Interviewer: How does a binder grip a surface where greasy side chains sit among charges and exposed backbone? That is the problem at this site on UPF0215 protein ENV36_03595, from a Candidatus Bathyarchaeota archaeon.

The target is: MFFQRMLQLAAYLKKLQEKLNIESIISIGVDDGKIPPKNLIQRKALLTAVKLKGFSIDNVFLTEITVDGLDATTALIKLLKGKIFDLIFLSGVSFAGFNLIDVKELFNALNKPVIIVADEKPDNLAVKKALKLHFKDWVKRWRIVKKLGRLYRVKIGLYKNPLYFEVSGIHHRKARELIRAFSLFSKAPEPVRIARIIARGLSDY

The starting nanobody is: DVQLQASGGGSVQAGGSLRLSCVASQNILRFNNMGWYRQVPGSQRERVALIGKVWTYYAGSVEGRFTISRDNAKNSIYLQMNNLKPEDSAVYYCRAESEDDYWGQGTQVTVSS

Here is the predicted structure of the unmutated complex.
Amino acid sequence: MFFQRMLQLAAYLKKLQEKLNIESIISIGVDDGKIPPKNLIQRKALLTAVKLKGFSIDNVFLTEITVDGLDATTALIKLLKGKIFDLIFLSGVSFAGFNLIDVKELFNALNKPVIIVADEKPDNLAVKKALKLHFKDWVKRWRIVKKLGRLYRVKIGLYKNPLYFEVSGIHHRKARELIRAFSLFSKAPEPVRIARIIARGLSDY
Amino acid sequence: DVQLQASGGGSVQAGGSLRLSCVASQNILRFNNMGWYRQVPGSQRERVALIGKVWTYYAGSVEGRFTISRDNAKNSIYLQMNNLKPEDSAVYYCRAESEDDYWGQGTQVTVSS
């Protein structure tokens, strides 16, 4: 019973990866590093973009962003402009605390679809409350959150809880296929999983 | 060194259809994406439709009415434009993206009431 379901899922995944010609897809996975201690004068965290050809790491791009700043969108655009790739996977939109990536601006600048993934359902009311408590410019930050479109779900393998996702520049049905095809060792797509490992591994505080 | 030849424009009454073609001088598989933009005199070019390796994008104003497609064997992309409206009147440009941007010469689409 359980073994038969595992075989059926593996066969489905293999067929999906073949249908997509996944080895020819160049993806970018984005995640941030550990947040440094508050006792630093200017707190910066790593922003990591990992380029995969299929499942092979082709390149790693690194920059720094300001903890709770507003420079993550511009930093990511500068890091990726002119690079050859097909799509971007983001680990949420909150990087280095509340340094929010404006996904519509990212799509408009790069002309590449963006798929935003999260392990847990976003709680936008809690995000709004936190922004109001901690930031004088909370209205500007909240506008970025409000630009996010409809929230979708996708079941990954045998995991109990779904992965949540949002899209910019791509239909959600195609994004669901891509998420499933790229999710091998966790609910997260491999580009994001690898970006997190690299970003956190290089964050030594 | 990349040339894009756009064709298929013309005049049509509202509700009509046109099909635009764009032929590349090189294998279109080398491009990150291709697409169609349009421009009305006095305005900036606006993005109409894009086609990538595994995805398509449409501007909200044309979604459901326009369909972008690709024929790799003919090194071509197409824009099928249905239920045309006067506000669709513009010069339509083909674009191919790689390390550089390549643009076609444009083809005029005129939709009358």

Designer: It has to cover the nonpolar patches while finding partners for the polar groups it buries. Every structure and binding verdict here comes from computation rather than experiment. Numbering runs sequentially along each chain, without an antibody scheme.

Interviewer: The binder's Arg95, in CDR3, only grazes the target's Asn111. Does R95P weaken binding?

Designer: Yes, it is predicted to. Pro95 makes no lasting contact with the target. So little contact is lost that the cause may be internal, with proline distorting the base of CDR3.

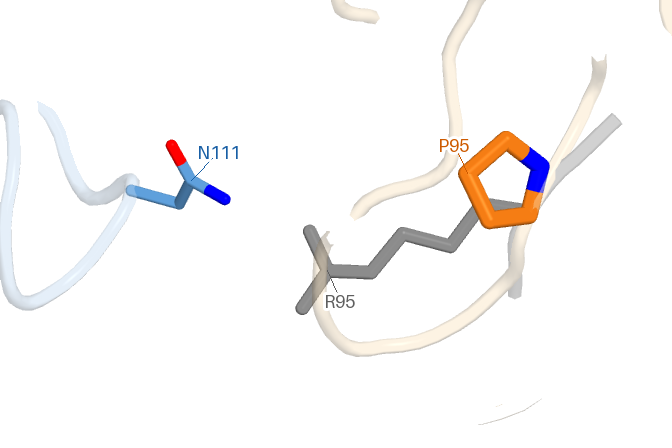
R95P beside the target's Asn111, with the old side chain gray, the new one orange and the target blue. These views use one predicted model apiece and draw its polar contacts as dashes; the description keeps to bonds found in a majority of the models.

Interviewer: In CDR1, Asn32 rests against the target's Ile84. Would ordering N32W give me a better binder?

Designer: No, a worse one in the model. Trp32 reaches the target's Gly82, Ile84 and Lys112, while the binder's Glu97 loses its salt bridge to Lys112. The large ring may crowd this spot.

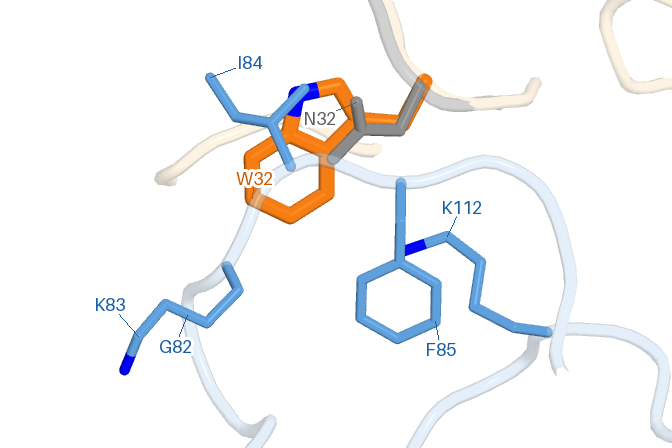
N32W with the target's Gly82, Ile84 and Lys112.

Interviewer: The binder's Leu50, in CDR2, lies against the target's Asn111, and Glu97, in CDR3, pairs with the target's Lys112. What happens with L50S and E97W together?

Designer: Predicted binding drops sharply. The model finds no reliable placement for the binder, so there are no contacts to interpret, and neither swap can be blamed alone.

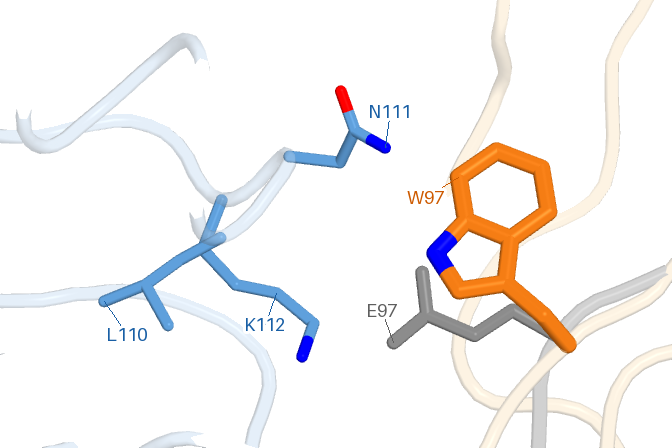
E97W laid onto the earlier design's pose, with the target's Leu110, Asn111 and Lys112.

Interviewer: In CDR2, Lys53 hydrogen-bonds to the target's Ser24 backbone and forms a salt bridge with its Asp86, while Tyr57 covers the target's Phe107 and Gly169. A colleague thinks K53N with Y57S binds more poorly. Do you agree?

Designer: Yes, the prediction supports your colleague. Asn53 keeps the Ser24 bond but loses Asp86. Ser57 bonds to the Gly169 backbone but leaves Phe107. Either shortened side chain could account for the loss.

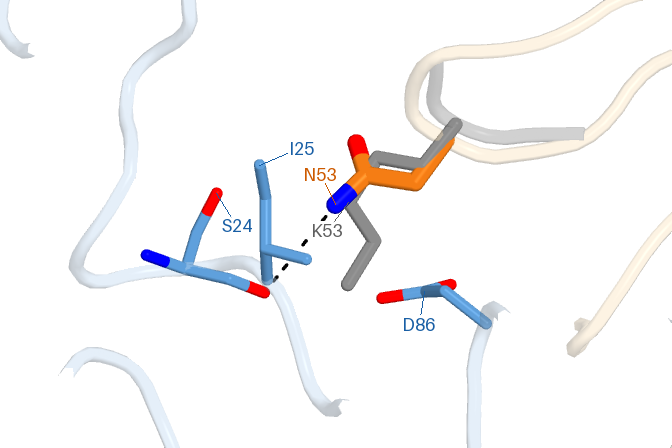
K53N with the target's Ser24, Ile25 and Asp86.

Interviewer: Back to the binder's Asn32, against the target's Ile84. Is the binder improved by N32F?

Designer: It appears not; modelled binding worsens. Phe32 touches the target's Lys83, Ile84 and Lys112. Both aromatics add contacts here and still lose, which suggests they are too bulky.

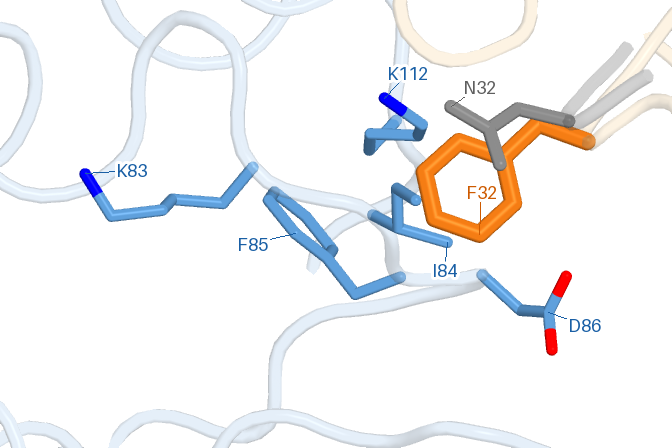
N32F with the target's Lys83, Ile84 and Lys112.

Interviewer: Does N32T, replacing that same neighbor of Ile84, weaken binding?

Designer: No, it strengthens predicted binding, and this becomes the reference, the design later swaps build on. Thr32 still leans on Ile84, so the contacts don't explain the gain. A compact, branched side chain may fit better or steady the loop.

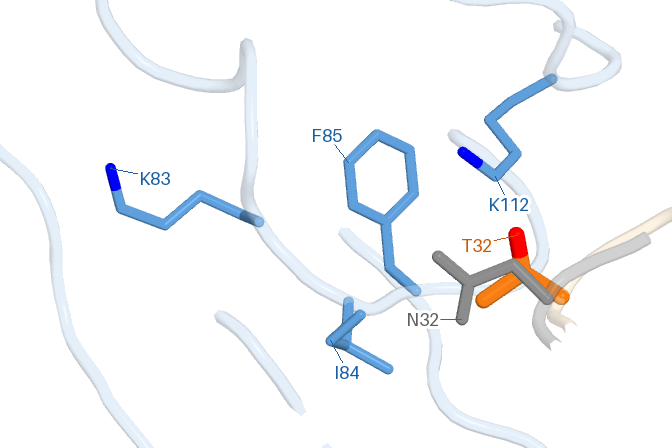
N32T with the target's Lys83, Ile84, Phe85 and Lys112.

Interviewer: With the binder's Thr32 on the target's Ile84, and its Arg95 brushing the target's Asn111, would ordering T32V plus R95T give me something better?

Designer: No, an equivalent binder by prediction, so the reference stays. Val32 touches the target's Ile84 and Lys112, and Thr95 has no steady partner. Valine's threonine-like shape may suit the spot, though the two swaps could also offset each other.

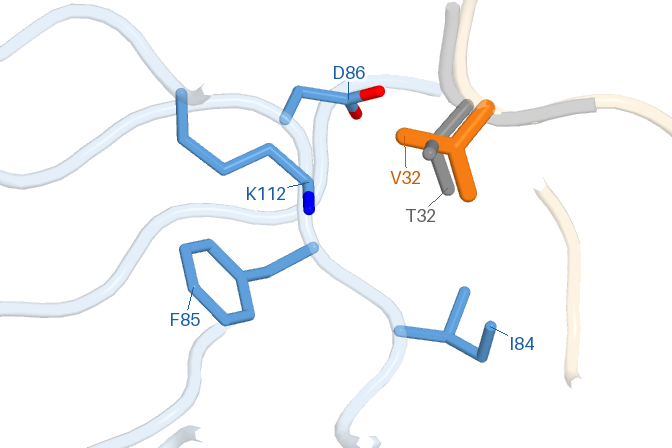
T32V with the target's Ile84, Phe85, Asp86 and Lys112.

Interviewer: In CDR3, Glu97 has its salt bridge to the target's Lys112, and Ser98 scarcely reaches the target's Ile84. What happens with E97Q and S98A?

Designer: Binding is expected to go up, and both swaps join the reference. Gln97 trades the salt bridge for a hydrogen bond to the target's Leu110 backbone, while Ala98 still only skims Ile84. A neutral amide may cost less to bury than a charge, but this round doesn't separate the swaps.

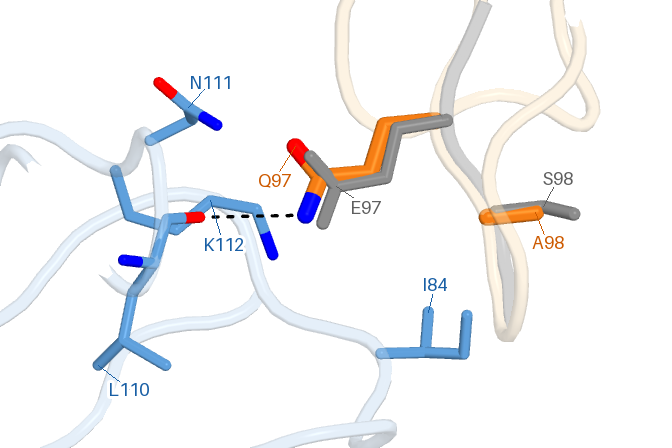
E97Q and S98A with the target's Ile84, Leu110, Asn111 and Lys112.

Interviewer: Trp55, in CDR2, bonds to the target's Asp86 backbone and lies on its Pro113 and Ile170. My colleague expects W55N to bind more poorly than the reference. Is that so?

Designer: No, it is predicted to bind more strongly, and it is carried forward. Asn55 keeps Pro113 and Ile170 and bonds to the target's Gly169 backbone. The binder's Thr32 gains a hydrogen bond to the target's Lys112, and Lys53 meets the target's Ile25 while losing its salt bridge to Asp86. The smaller residue may let the whole binder settle differently.

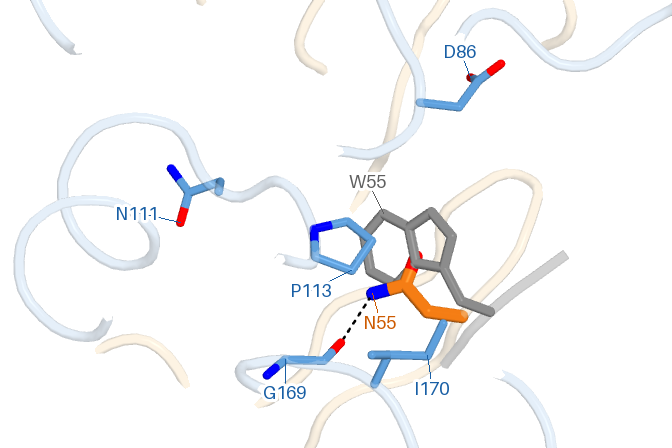
W55N with the target's Asp86, Pro113, Gly169 and Ile170.

Interviewer: The binder's Gln97 bonds to the target's Leu110 backbone. Is Q97D an improvement?

Designer: It appears not; computed binding worsens. Asp97 restores a salt bridge to the target's Lys112 but gives up the backbone bond. Glutamine can donate a hydrogen bond where a carboxylate cannot, and that seems worth more here than pairing charges.

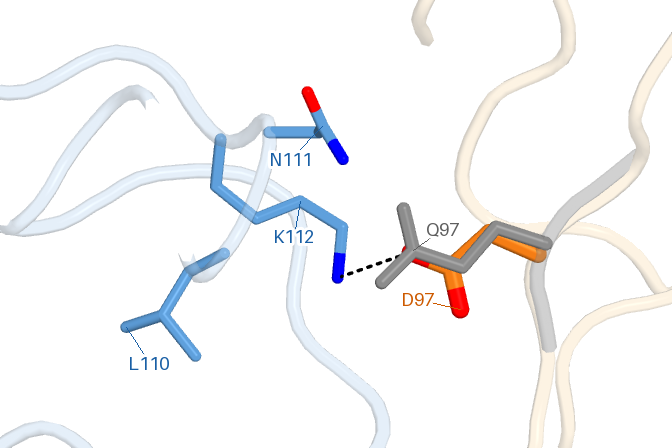
Q97D with the target's Leu110, Asn111 and Lys112.

Interviewer: In CDR2, Val54 nestles against the target's Ile25 and Leu178, and Tyr57 against its Phe107 and Gly169. Does V54I with Y57Q weaken binding?

Designer: Yes, in the model it does. Ile54 keeps Ile25 but exchanges Leu178 for the target's Leu87, Pro113 and Ile170, and Gln57 keeps only Phe107. The binder's Lys53 leaves Ile25 and regains its Asp86 salt bridge. The extra bulk may shift the loop, or the missing ring may be the cost.

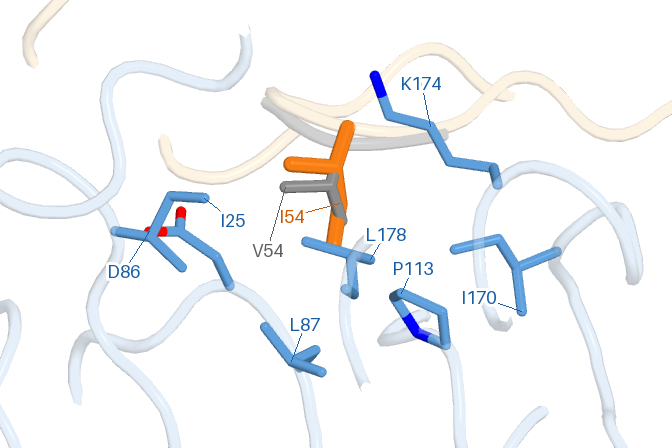
V54I with the target's Ile25, Leu87, Pro113, Ile170 and Leu178.

Interviewer: The binder's Thr32 touches the target's Ile84 and bonds to its Lys112, while Ala98 in CDR3 just brushes Ile84. Would T32S with A98P give me a better binder?

Designer: No, a much worse one by prediction. Ser32 keeps the bond but loses Ile84, and Pro98 presses on the target's Gly82 and Ile84. The binder's Gln97 switches its hydrogen bond from the target's Leu110 to Asn111. Threonine's methyl group may be missed, proline may reshape CDR3, or both.

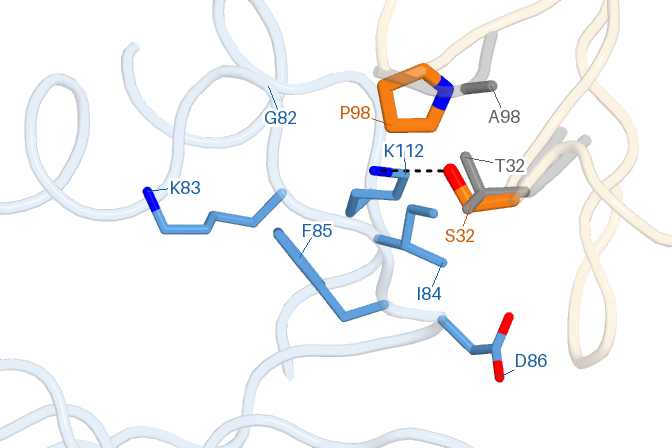
T32S and A98P with the target's Gly82, Ile84 and Lys112.

Interviewer: The binder's Arg95 still has only glancing contact with the target's Asn111. What happens with R95I?

Designer: Predicted binding goes down. Ile95 has no steady target contact. The binder's Gln97 again moves from Leu110 to Asn111, and its Lys53 regains the Asp86 salt bridge. Arginine may help position CDR3, although its replacement by threonine is tolerated alongside T32V.

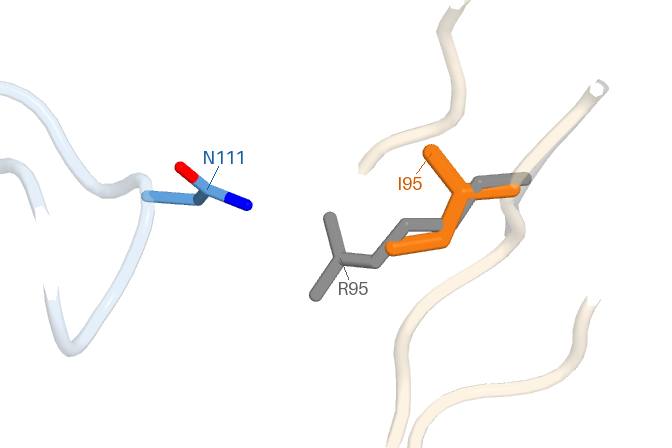
R95I with the target's Asn111.

Interviewer: The binder's Leu50 now sits against the target's Phe107 and Asn111. My colleague suspects L50R binds more poorly. What is your view?

Designer: Far more poorly, according to the model, which can no longer settle on a bound arrangement. A long, charged side chain probably cannot fill a snug spot suited to leucine. The other variant lacking Leu50 fares similarly.

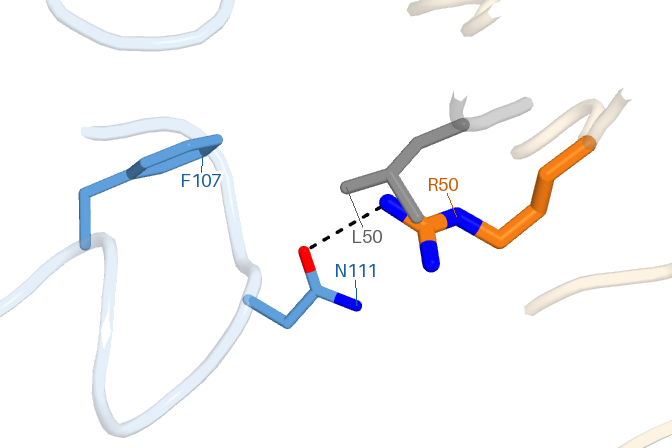
L50R with the target's Phe107 and Asn111.

Interviewer: And the binder's Tyr57, on the target's Phe107 and Gly169: is the design improved by Y57H?

Designer: It appears not; predicted binding is about the same, and the reference keeps tyrosine. His57 holds both contacts, and the binder's Thr32 picks up the target's Phe85. A flat ring may be what matters, since the variants with serine or glutamine here lose ground, though each carries a second swap.

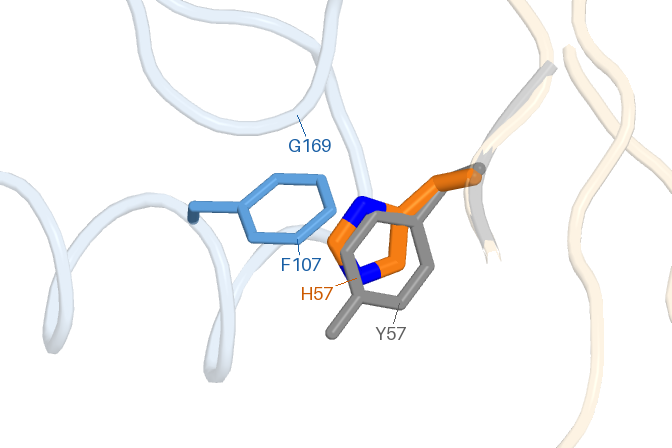
Y57H with the target's Phe107 and Gly169.

Interviewer: Which design comes out best overall?

Designer: The one carrying N32T, W55N, E97Q and S98A. It is predicted to bind far better than the start, with a confidently modelled interface.

Its sequence is: DVQLQASGGGSVQAGGSLRLSCVASQNILRFTNMGWYRQVPGSQRERVALIGKVNTYYAGSVEGRFTISRDNAKNSIYLQMNNLKPEDSAVYYCRAQAEDDYWGQGTQVTVSS

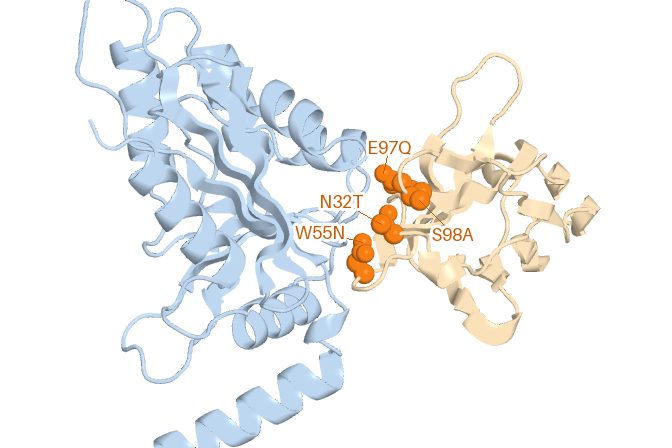
The final complex, with the target pale blue, the binder pale orange and the side chains that differ from the start as orange spheres.

Interviewer: So what does this target want from a binder?

Designer: Around the target's Phe107 and Asn111, the predictions favor leucine at binder position 50 and a ring, tyrosine or histidine, at 57. The binder's Arg47 and Asn33 also hydrogen-bond there, though no round tests them.

They favor a small, branched residue at 32, such as threonine, against the target's Ile84. They also favor neutral amides that reach the target's backbone, Asn55 to Gly169 and Gln97 to Leu110. The binder's Lys53 and Val54 cover the target's Ile25 and look worth keeping, on the evidence of paired swaps only.

They disfavor aromatics at 32, arginine at 50, an acid at 97, proline or isoleucine at 95, and possibly proline at 98. On this surface, a close fit and backbone hydrogen bonds appear to count for more than added bulk or salt bridges.